Tuning a helical minibinder against an archaeal SUI1 homolog

Our starting design is an 83-residue minibinder that lays two helices against an archaeal homolog of the protein translation factor SUI1.

The target sequence: MGEICSTCGLPKEICACQAIEKETVAKIKVYITKKQFNKFVTIVEGLQGDELKRTFKELKHSLACGGSSKNGVIILQGSHRDKVAEYLTKLGYPKEVIQLA

The starting binder: SNHMVKKLIKQIVEMFDEAWLLVKEIYEKSPKDEEVDEIDEEKWALFEEFEQMKDPSEKDLKEIKERIEKILKKLKKRKAKLN

Folding the sequences together gives this model.
Amino acid sequence: MGEICSTCGLPKEICACQAIEKETVAKIKVYITKKQFNKFVTIVEGLQGDELKRTFKELKHSLACGGSSKNGVIILQGSHRDKVAEYLTKLGYPKEVIQLA
Amino acid sequence: SNHMVKKLIKQIVEMFDEAWLLVKEIYEKSPKDEEVDEIDEEKWALFEEFEQMKDPSEKDLKEIKERIEKILKKLKKRKAKLN
């Protein structure tokens, strides 16, 4: 008796949901770096398209900080690495895909 | 002069620091504030322009300073409306 994927409705033997999920969001990198004038920023890499835009707005509003999102990169003003990781898990990203560097 | 360039850079950095704090304060009082989203986008674009300047002249820096002053005015006006 074949198991059916609850997400896509296909038999689990041919379901690509886990492979697609891993390929789509293989890793989200979160790290702190310094911009000019001694300004620290928190970088979030690994998101694209609408997901990038939504996540950026969620993060900047939750952290009450400024930032930018372009070309697969979210930049948040300030040192927020651990808080960003916390909020990403609250947004539904498993801890396993969040890489703190 | 070199002295004036260094002075203007310091003033501009301090003005960006003030703007960053105002953005934070407004988001704390008005979560998901779309007006501040727009002002912050303008502020960030200006900061990137300032950051990438190579050997900026006094004239270049005075223009940046005028632009961040306008951004600060917008932020202060928005904050005043929230009180």

The binder's first helix rests Val13 on the target's Phe37, pairs Asp17 with its Lys39, and sets Tyr27 against its Lys60, His61 and Ala64. The second helix runs from the target's Lys60, across the loop and strand around Gly67, to the stretch from Lys35 to Phe37. All structures and binding changes here are computed, and none has been confirmed by measurement. Each round mutates the working design, meaning the best one so far.

1. The binder's Val13, in the first helix, packs against the target's Phe37. Would binding be better or worse after V13Y? Far worse, the prediction says. Tyrosine reaches the target's Gln36 as well as Phe37, but the binder's Phe47 loses its hold on Lys35 and Phe37, and Trp44 leaves Lys35. The large ring probably crowds the second helix's packing.

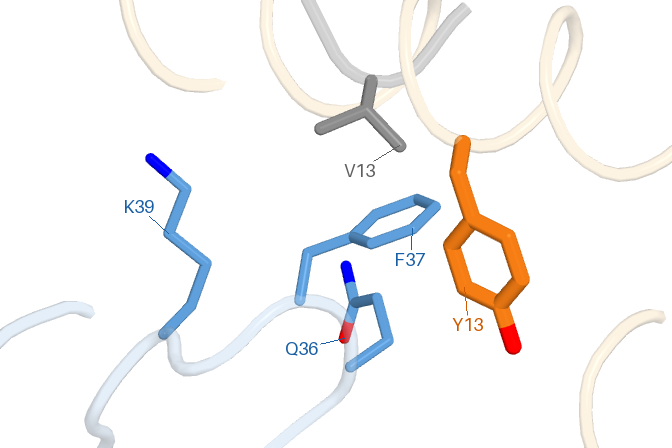
V13Y beside the target's Gln36, Phe37 and Lys39, with the old side chain gray, the new one orange and target residues blue. These views use one predicted model apiece and draw its polar contacts as dashes; the discussion ignores those that don't recur across predictions.

2. In the second helix, Trp44 covers the target's Lys35, Gly67, Ser68, Ile75 and Gln77. Glu51 forms a salt bridge with that lysine, and packs and hydrogen-bonds with the target's Gln36. What do W44H and E51H do to complex formation? It is predicted to be strongly disfavoured. His44 covers only Gly67 and Ser68, while His51 keeps the Gln36 contacts but loses the salt bridge. Either the smaller ring or the missing charge could be responsible.

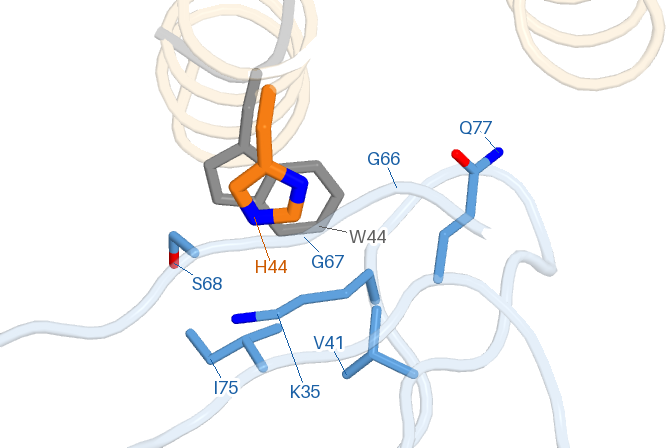
W44H with the target's Lys35, Gly67, Ser68, Ile75 and Gln77.

3. The binder's loop residue Lys32 leans on the target's His61, and Phe50 in the second helix packs on the target's Phe37. Does the K32M, F50L variant bind less well than the working design? No, it is expected to bind about as well. Both replacements keep the same partners, suggesting that neither the charge at 32 nor the ring at 50 is essential. The working design stays unchanged.

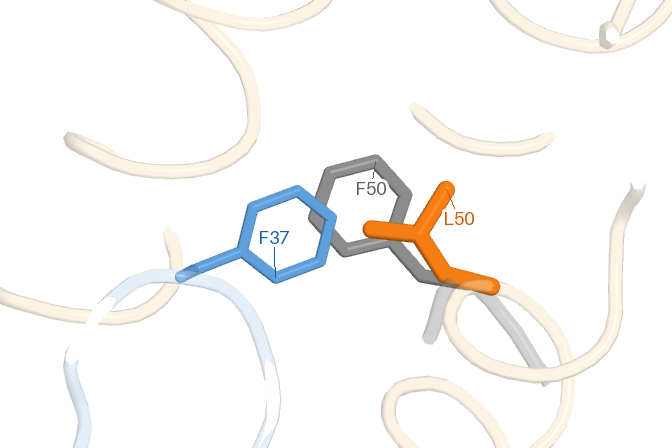
F50L next to the target's Phe37.

4. The binder's Asp37, in the second helix, hydrogen-bonds to the target's His61, while Glu51 pairs with the target's Lys35. Should D37E with E51L count as a gain of binding? No, a large loss is predicted. Glu37 switches to a salt bridge with the target's Lys60, which the binder's Tyr27 lets go. Leu51 packs on Gln36 and Phe37, but its nonpolar side chain cannot replace the lost polar bonds. Both mutations may contribute.

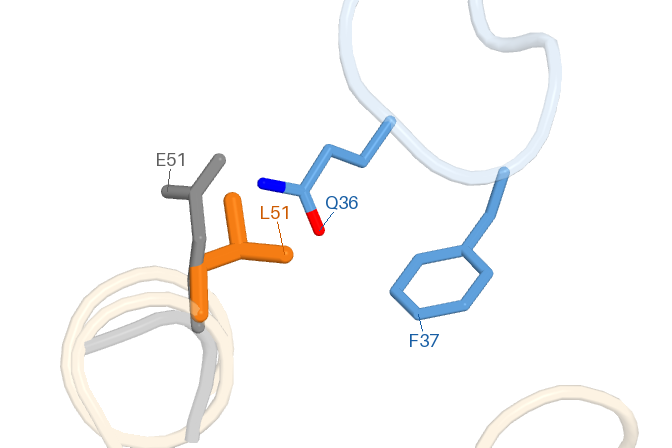
E51L near the target's Gln36 and Phe37, with the old binder laid onto the new pose.

5. Asp40, in the second helix, forms a salt bridge with the target's Lys60, packs on Gly66 and hydrogen-bonds to the backbone of Gly67. Lys32 rests on the target's His61. Would the binder hold the target more or less tightly after K32E and D40V? Less tightly, according to the model. Glu32 only grazes His61, Val40 hardly reaches Cys65 and Gly66, and the binder shifts its pose. Losing aspartate's polar anchor is a plausible cause, though the mutations are not separated.

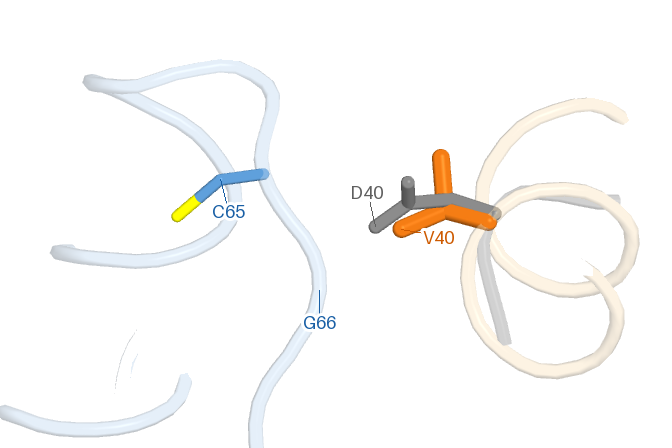
D40V by the target's Cys65 and Gly66, with the old binder overlaid on the new pose.

6. Lys24, in the first helix, just brushes the target's Ala64, and Glu51 holds the target's Lys35 and Gln36. How does the complex fare with K24Q and E51Q? Its formation is predicted to be disfavoured. Gln24 lightly touches the target's Gln77, and Gln51 retains only a faint contact with Lys35. Glutamine has nearly the shape of glutamate, so the missing charge is the main suspect.

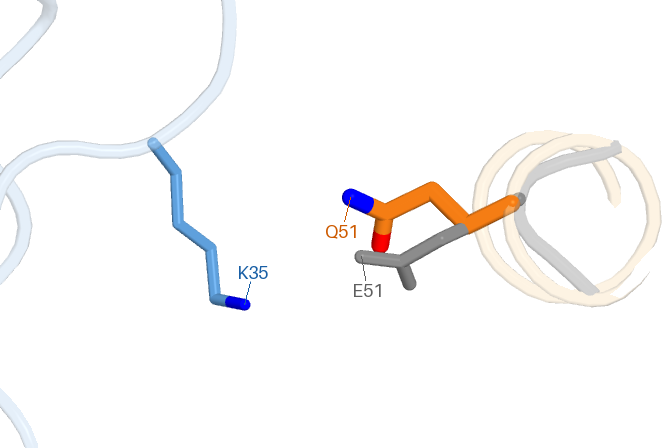
E51Q and the target's Lys35, with the old binder superimposed on the new pose.

7. E51D shortens the acid that pairs with the target's Lys35 and bonds to its Gln36. Does this variant bind less well? No, the prediction is about level, and Glu51 stays. Asp51 keeps the Gln36 contacts but gives up the salt bridge, and the binder's Glu48 leaves the target's Lys70 to pair with Lys35. Keeping an acid on that lysine may be what matters.

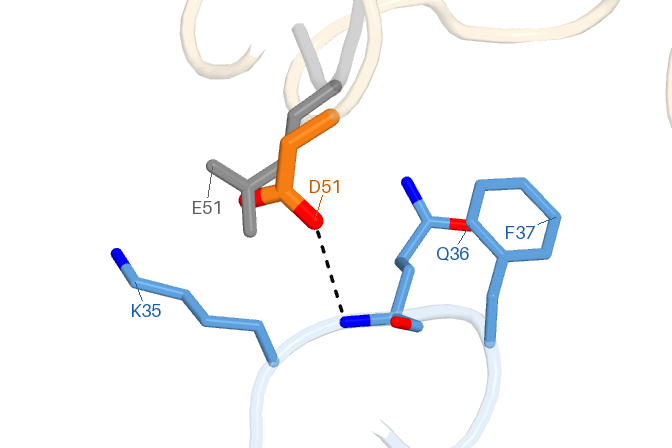
E51D with the target's Lys35, Gln36 and Phe37.

8. V13L enlarges the residue on the target's Phe37, and E51K reverses the charge facing its Lys35. Is this a gain-of-binding variant? No, it is predicted to lose a great deal. Leu13 still packs on Phe37, but Lys51 scarcely meets Lys35, and the binder's Trp44 and Phe47 both lose that lysine. Repulsion between like charges is the likelier explanation.

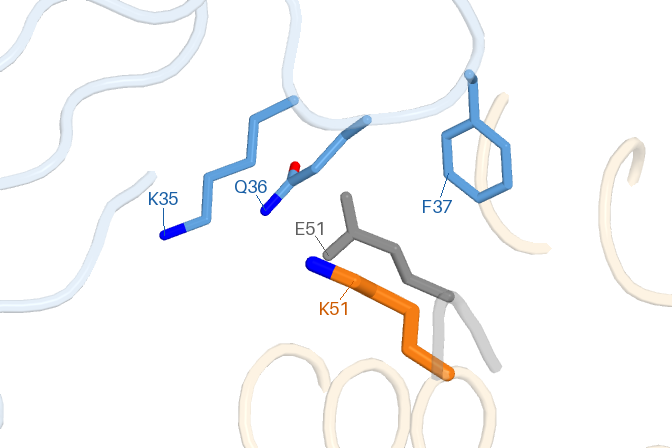
E51K facing the target's Lys35, Gln36 and Phe37.

9. Glu28, in the first helix, grazes the target's Ala64, and Phe50 packs on its Phe37. Would the binder do better or worse with E28Q and F50N? Better, by the prediction, and both enter the working design. Gln28 remains marginal, while Asn50 hydrogen-bonds to the target's Gln36. The binder's Phe47 also engages Gln36, and Phe16 settles on Phe37. A small polar residue at 50 may suit this edge, although E28Q could share the credit.

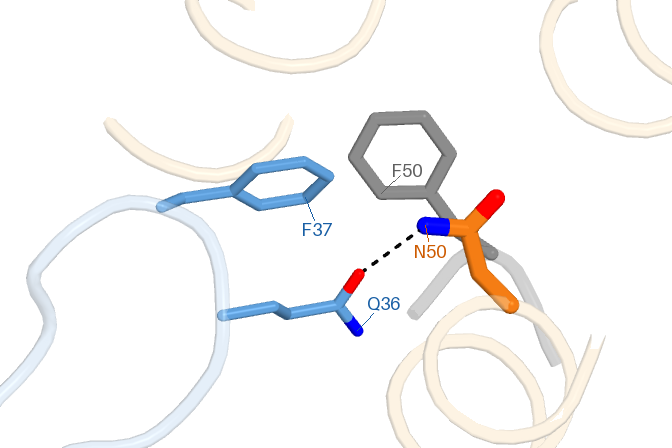
F50N beside the target's Gln36 and Phe37.

10. Lys43, in the second helix, hydrogen-bonds to the target's Gln77. What does K43L do to complex formation? It is predicted to be favoured, so Leu43 is carried forward. Leucine makes no lasting contact with the target, though the neighbouring Trp44 now also packs on the target's Gly66. The contacts explain little here, but removing a positive charge near a lysine-rich surface may help.

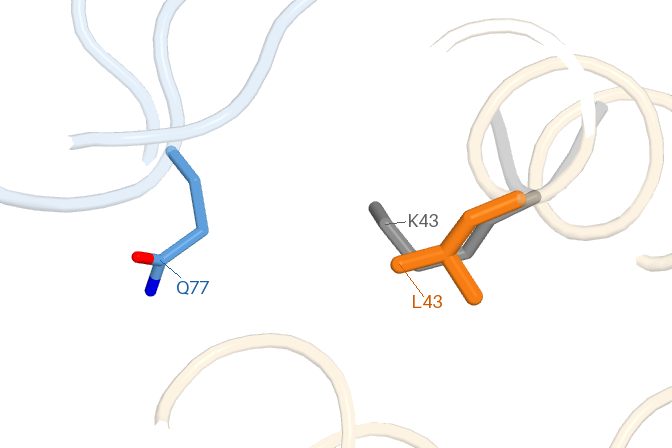
K43L near the target's Gln77.

11. The binder's Lys24 now packs on the target's Ala64, and Asp40 still holds Lys60 and the Gly67 backbone. Does the K24M, D40S variant bind less well? Yes, far less well in the prediction. Met24 preserves the Ala64 contact, whereas Ser40 only skims Lys60. Serine is polar but short and uncharged, so the loss of aspartate's bonds probably dominates.

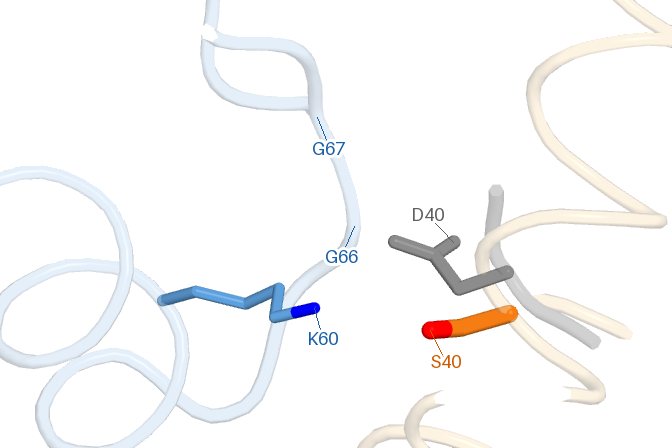
D40S with the target's Lys60, Gly66 and Gly67.

12. Phe47, in the second helix, lies across the target's Lys35, Gln36 and Phe37, and Glu51 pairs with Lys35. Should F47N with E51R be considered a gain? No, predicted binding falls sharply. Asn47 hardly touches Gln36 and Phe37, while Arg51 brings a positive charge close to Lys35. Lost packing and repulsion probably both play a part.

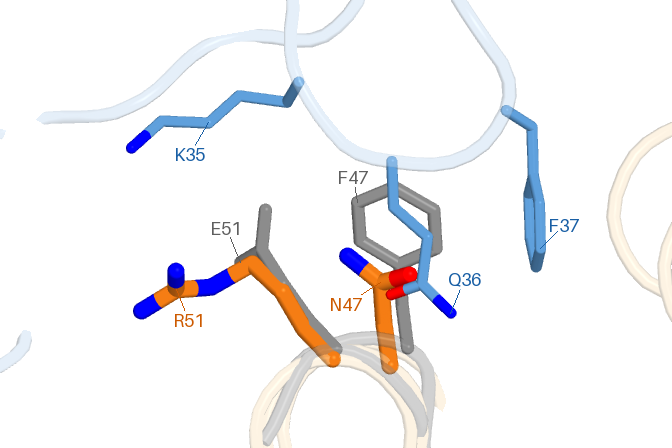
F47N and E51R against the target's Lys35, Gln36 and Phe37.

13. The binder's Asp40 and Glu51 form salt bridges with the target's Lys60 and Lys35, respectively. Would binding be better or worse after D40V and E51K? Far worse, as modelled. Val40 merely brushes Cys65 and Gly66, and Lys51 barely reaches Gln36. The binder's Glu41 picks up Lys60, but that apparently cannot make up for the lost acids.

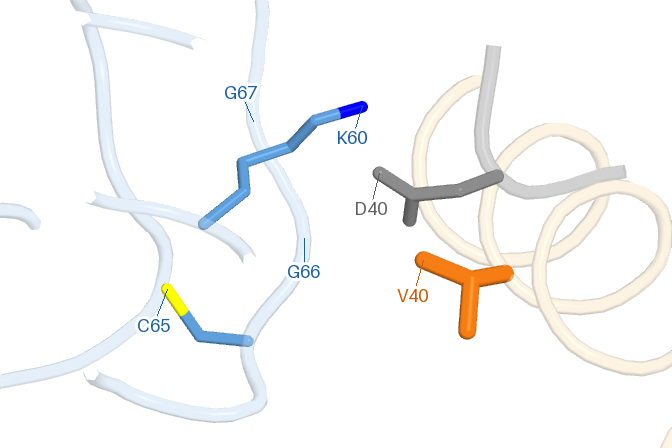
D40V near the target's Lys60, Cys65, Gly66 and Gly67.

14. Lys32 sits on the target's His61, and Phe47 spans its Lys35 to Phe37. How do K32M and F47Y affect complex formation? It is predicted to be essentially unaffected, and neither is kept. Met32 holds His61, while Tyr47 preserves the ring's packing and adds a hydrogen bond to the Gln36 backbone. The aromatic ring seems to matter more than the added hydroxyl.

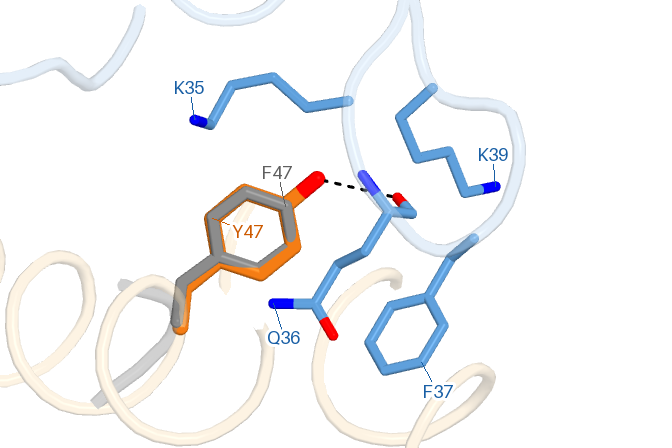
F47Y with the target's Lys35, Gln36, Phe37 and Lys39.

15. In the first helix, Val13 touches the target's Phe37, and Trp20 now packs on its Lys39 and Gln77. Does the V13E, W20F variant bind less well? No, it is predicted to bind better, and both mutations join the working design. Glu13 still packs on Phe37, and Phe20 keeps only Gln77. The contacts offer no clear reason. A flexible acid near the target's lysines could help, as could a more compact ring.

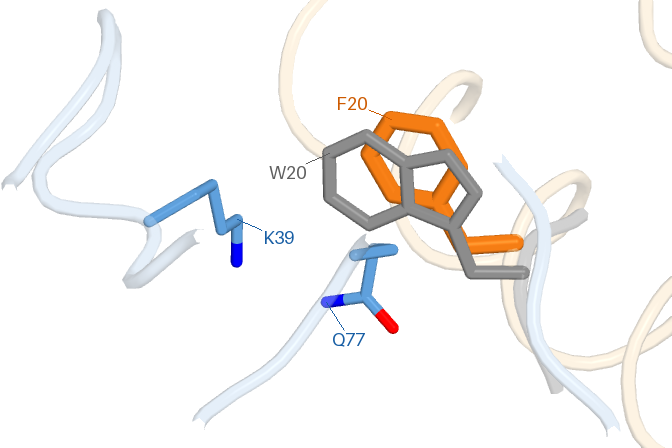
W20F beside the target's Lys39 and Gln77.

16. Glu48, in the second helix, hydrogen-bonds to the target's Ser68 and forms a salt bridge with its Lys70. Is E48Q a gain-of-binding mutation? No, it is predicted to be neutral and is not adopted. Gln48 only grazes Ser68 and Ile75, which suggests that the lost bonds contribute little.

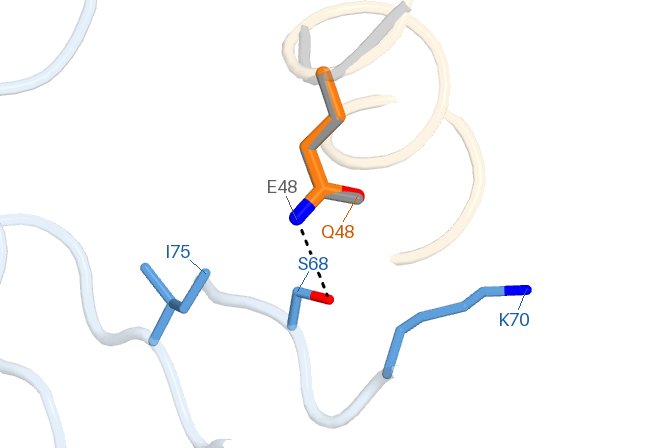
E48Q with the target's Ser68, Lys70 and Ile75.

17. Lys7, in the first helix, has no steady contact with the target, while Glu48 holds the target's Ser68 and Lys70. Would the binder fare better or worse after K7L and E48D? Neither, predicted binding is similar, so the working design stands. Leu7 stays clear of the target, and Asp48 keeps the Lys70 salt bridge without the Ser68 bond. Position 48 again looks tolerant.

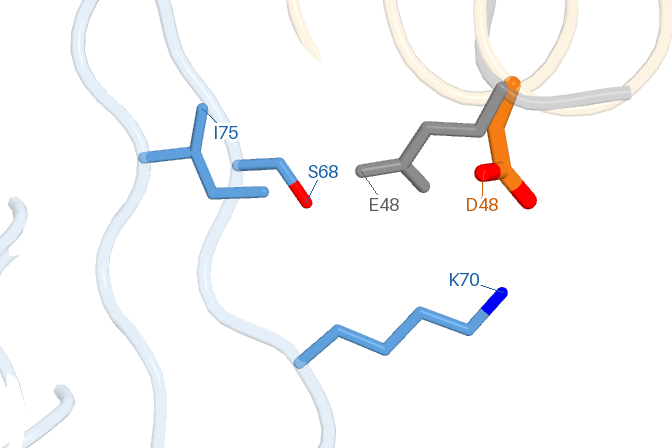
E48D by the target's Ser68, Lys70 and Ile75.

18. Glu51 packs on the target's Lys35 and Gln36, pairing with the former and bonding to the backbone of the latter. What does E51I do to complex formation? It is predicted to be disfavoured, and Glu51 stays. Ile51 hardly touches Gln36, and the binder's Asn50 loses its hydrogen bond there. With no second mutation involved, this supports a need for an acid at 51.

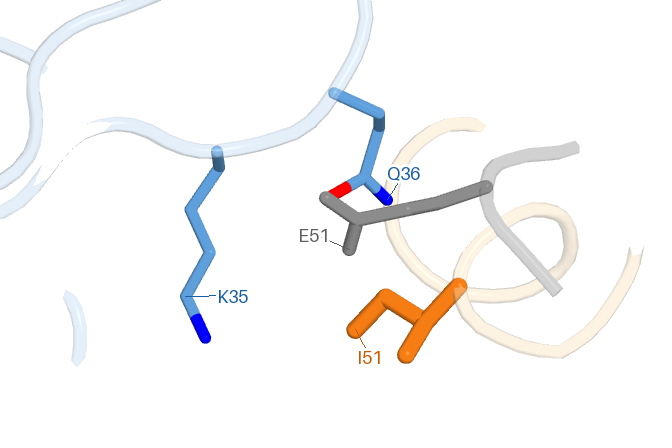
E51I next to the target's Lys35 and Gln36.

The best design overall comes from round 15 and carries V13E, W20F, E28Q, K43L and F50N. It is predicted to bind far better than the start, with a confidently modelled interface.

Its sequence: SNHMVKKLIKQIEEMFDEAFLLVKEIYQKSPKDEEVDEIDEELWALFEENEQMKDPSEKDLKEIKERIEKILKKLKKRKAKLN

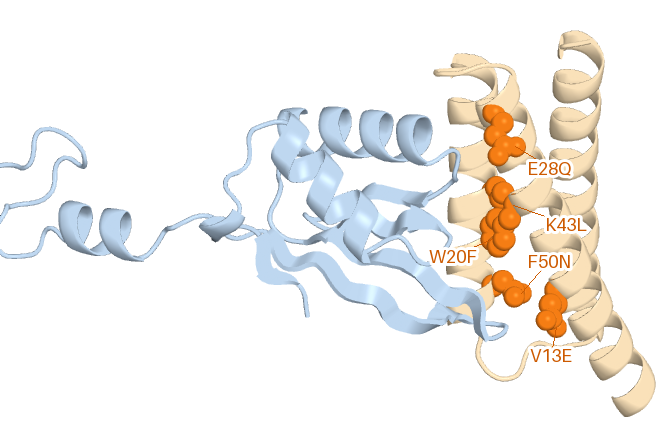
The final complex, with the target pale blue, the binder pale orange and the side chains that differ from the start shown as orange spheres.

So what does this target want? The predictions favor acids facing its lysines, above all at binder position 51 by Lys35 and probably at 40 by Lys60 and the Gly67 backbone. They also appear to favor aromatic rings at 44, over the target's Gly66 to Ser68, Ile75 and Gln77, and at 47, over Lys35 to Phe37. Positions 40, 44 and 47 were only changed alongside others, so their roles are less certain. The binder's Phe16, Asp17, Tyr27 and Asp37 make further contacts, though none was tested alone.

Around that core, the predictions favor leucine over lysine at 43, along with the pairs Gln28 with Asn50 and Glu13 with Phe20. Position 48 tolerates glutamine or aspartate, and 32 tolerates methionine. The predictions argue against tyrosine at 13, small polar replacements for the rings at 44 and 47, dropping the acid at 40, and any neutral or positive side chain at 51.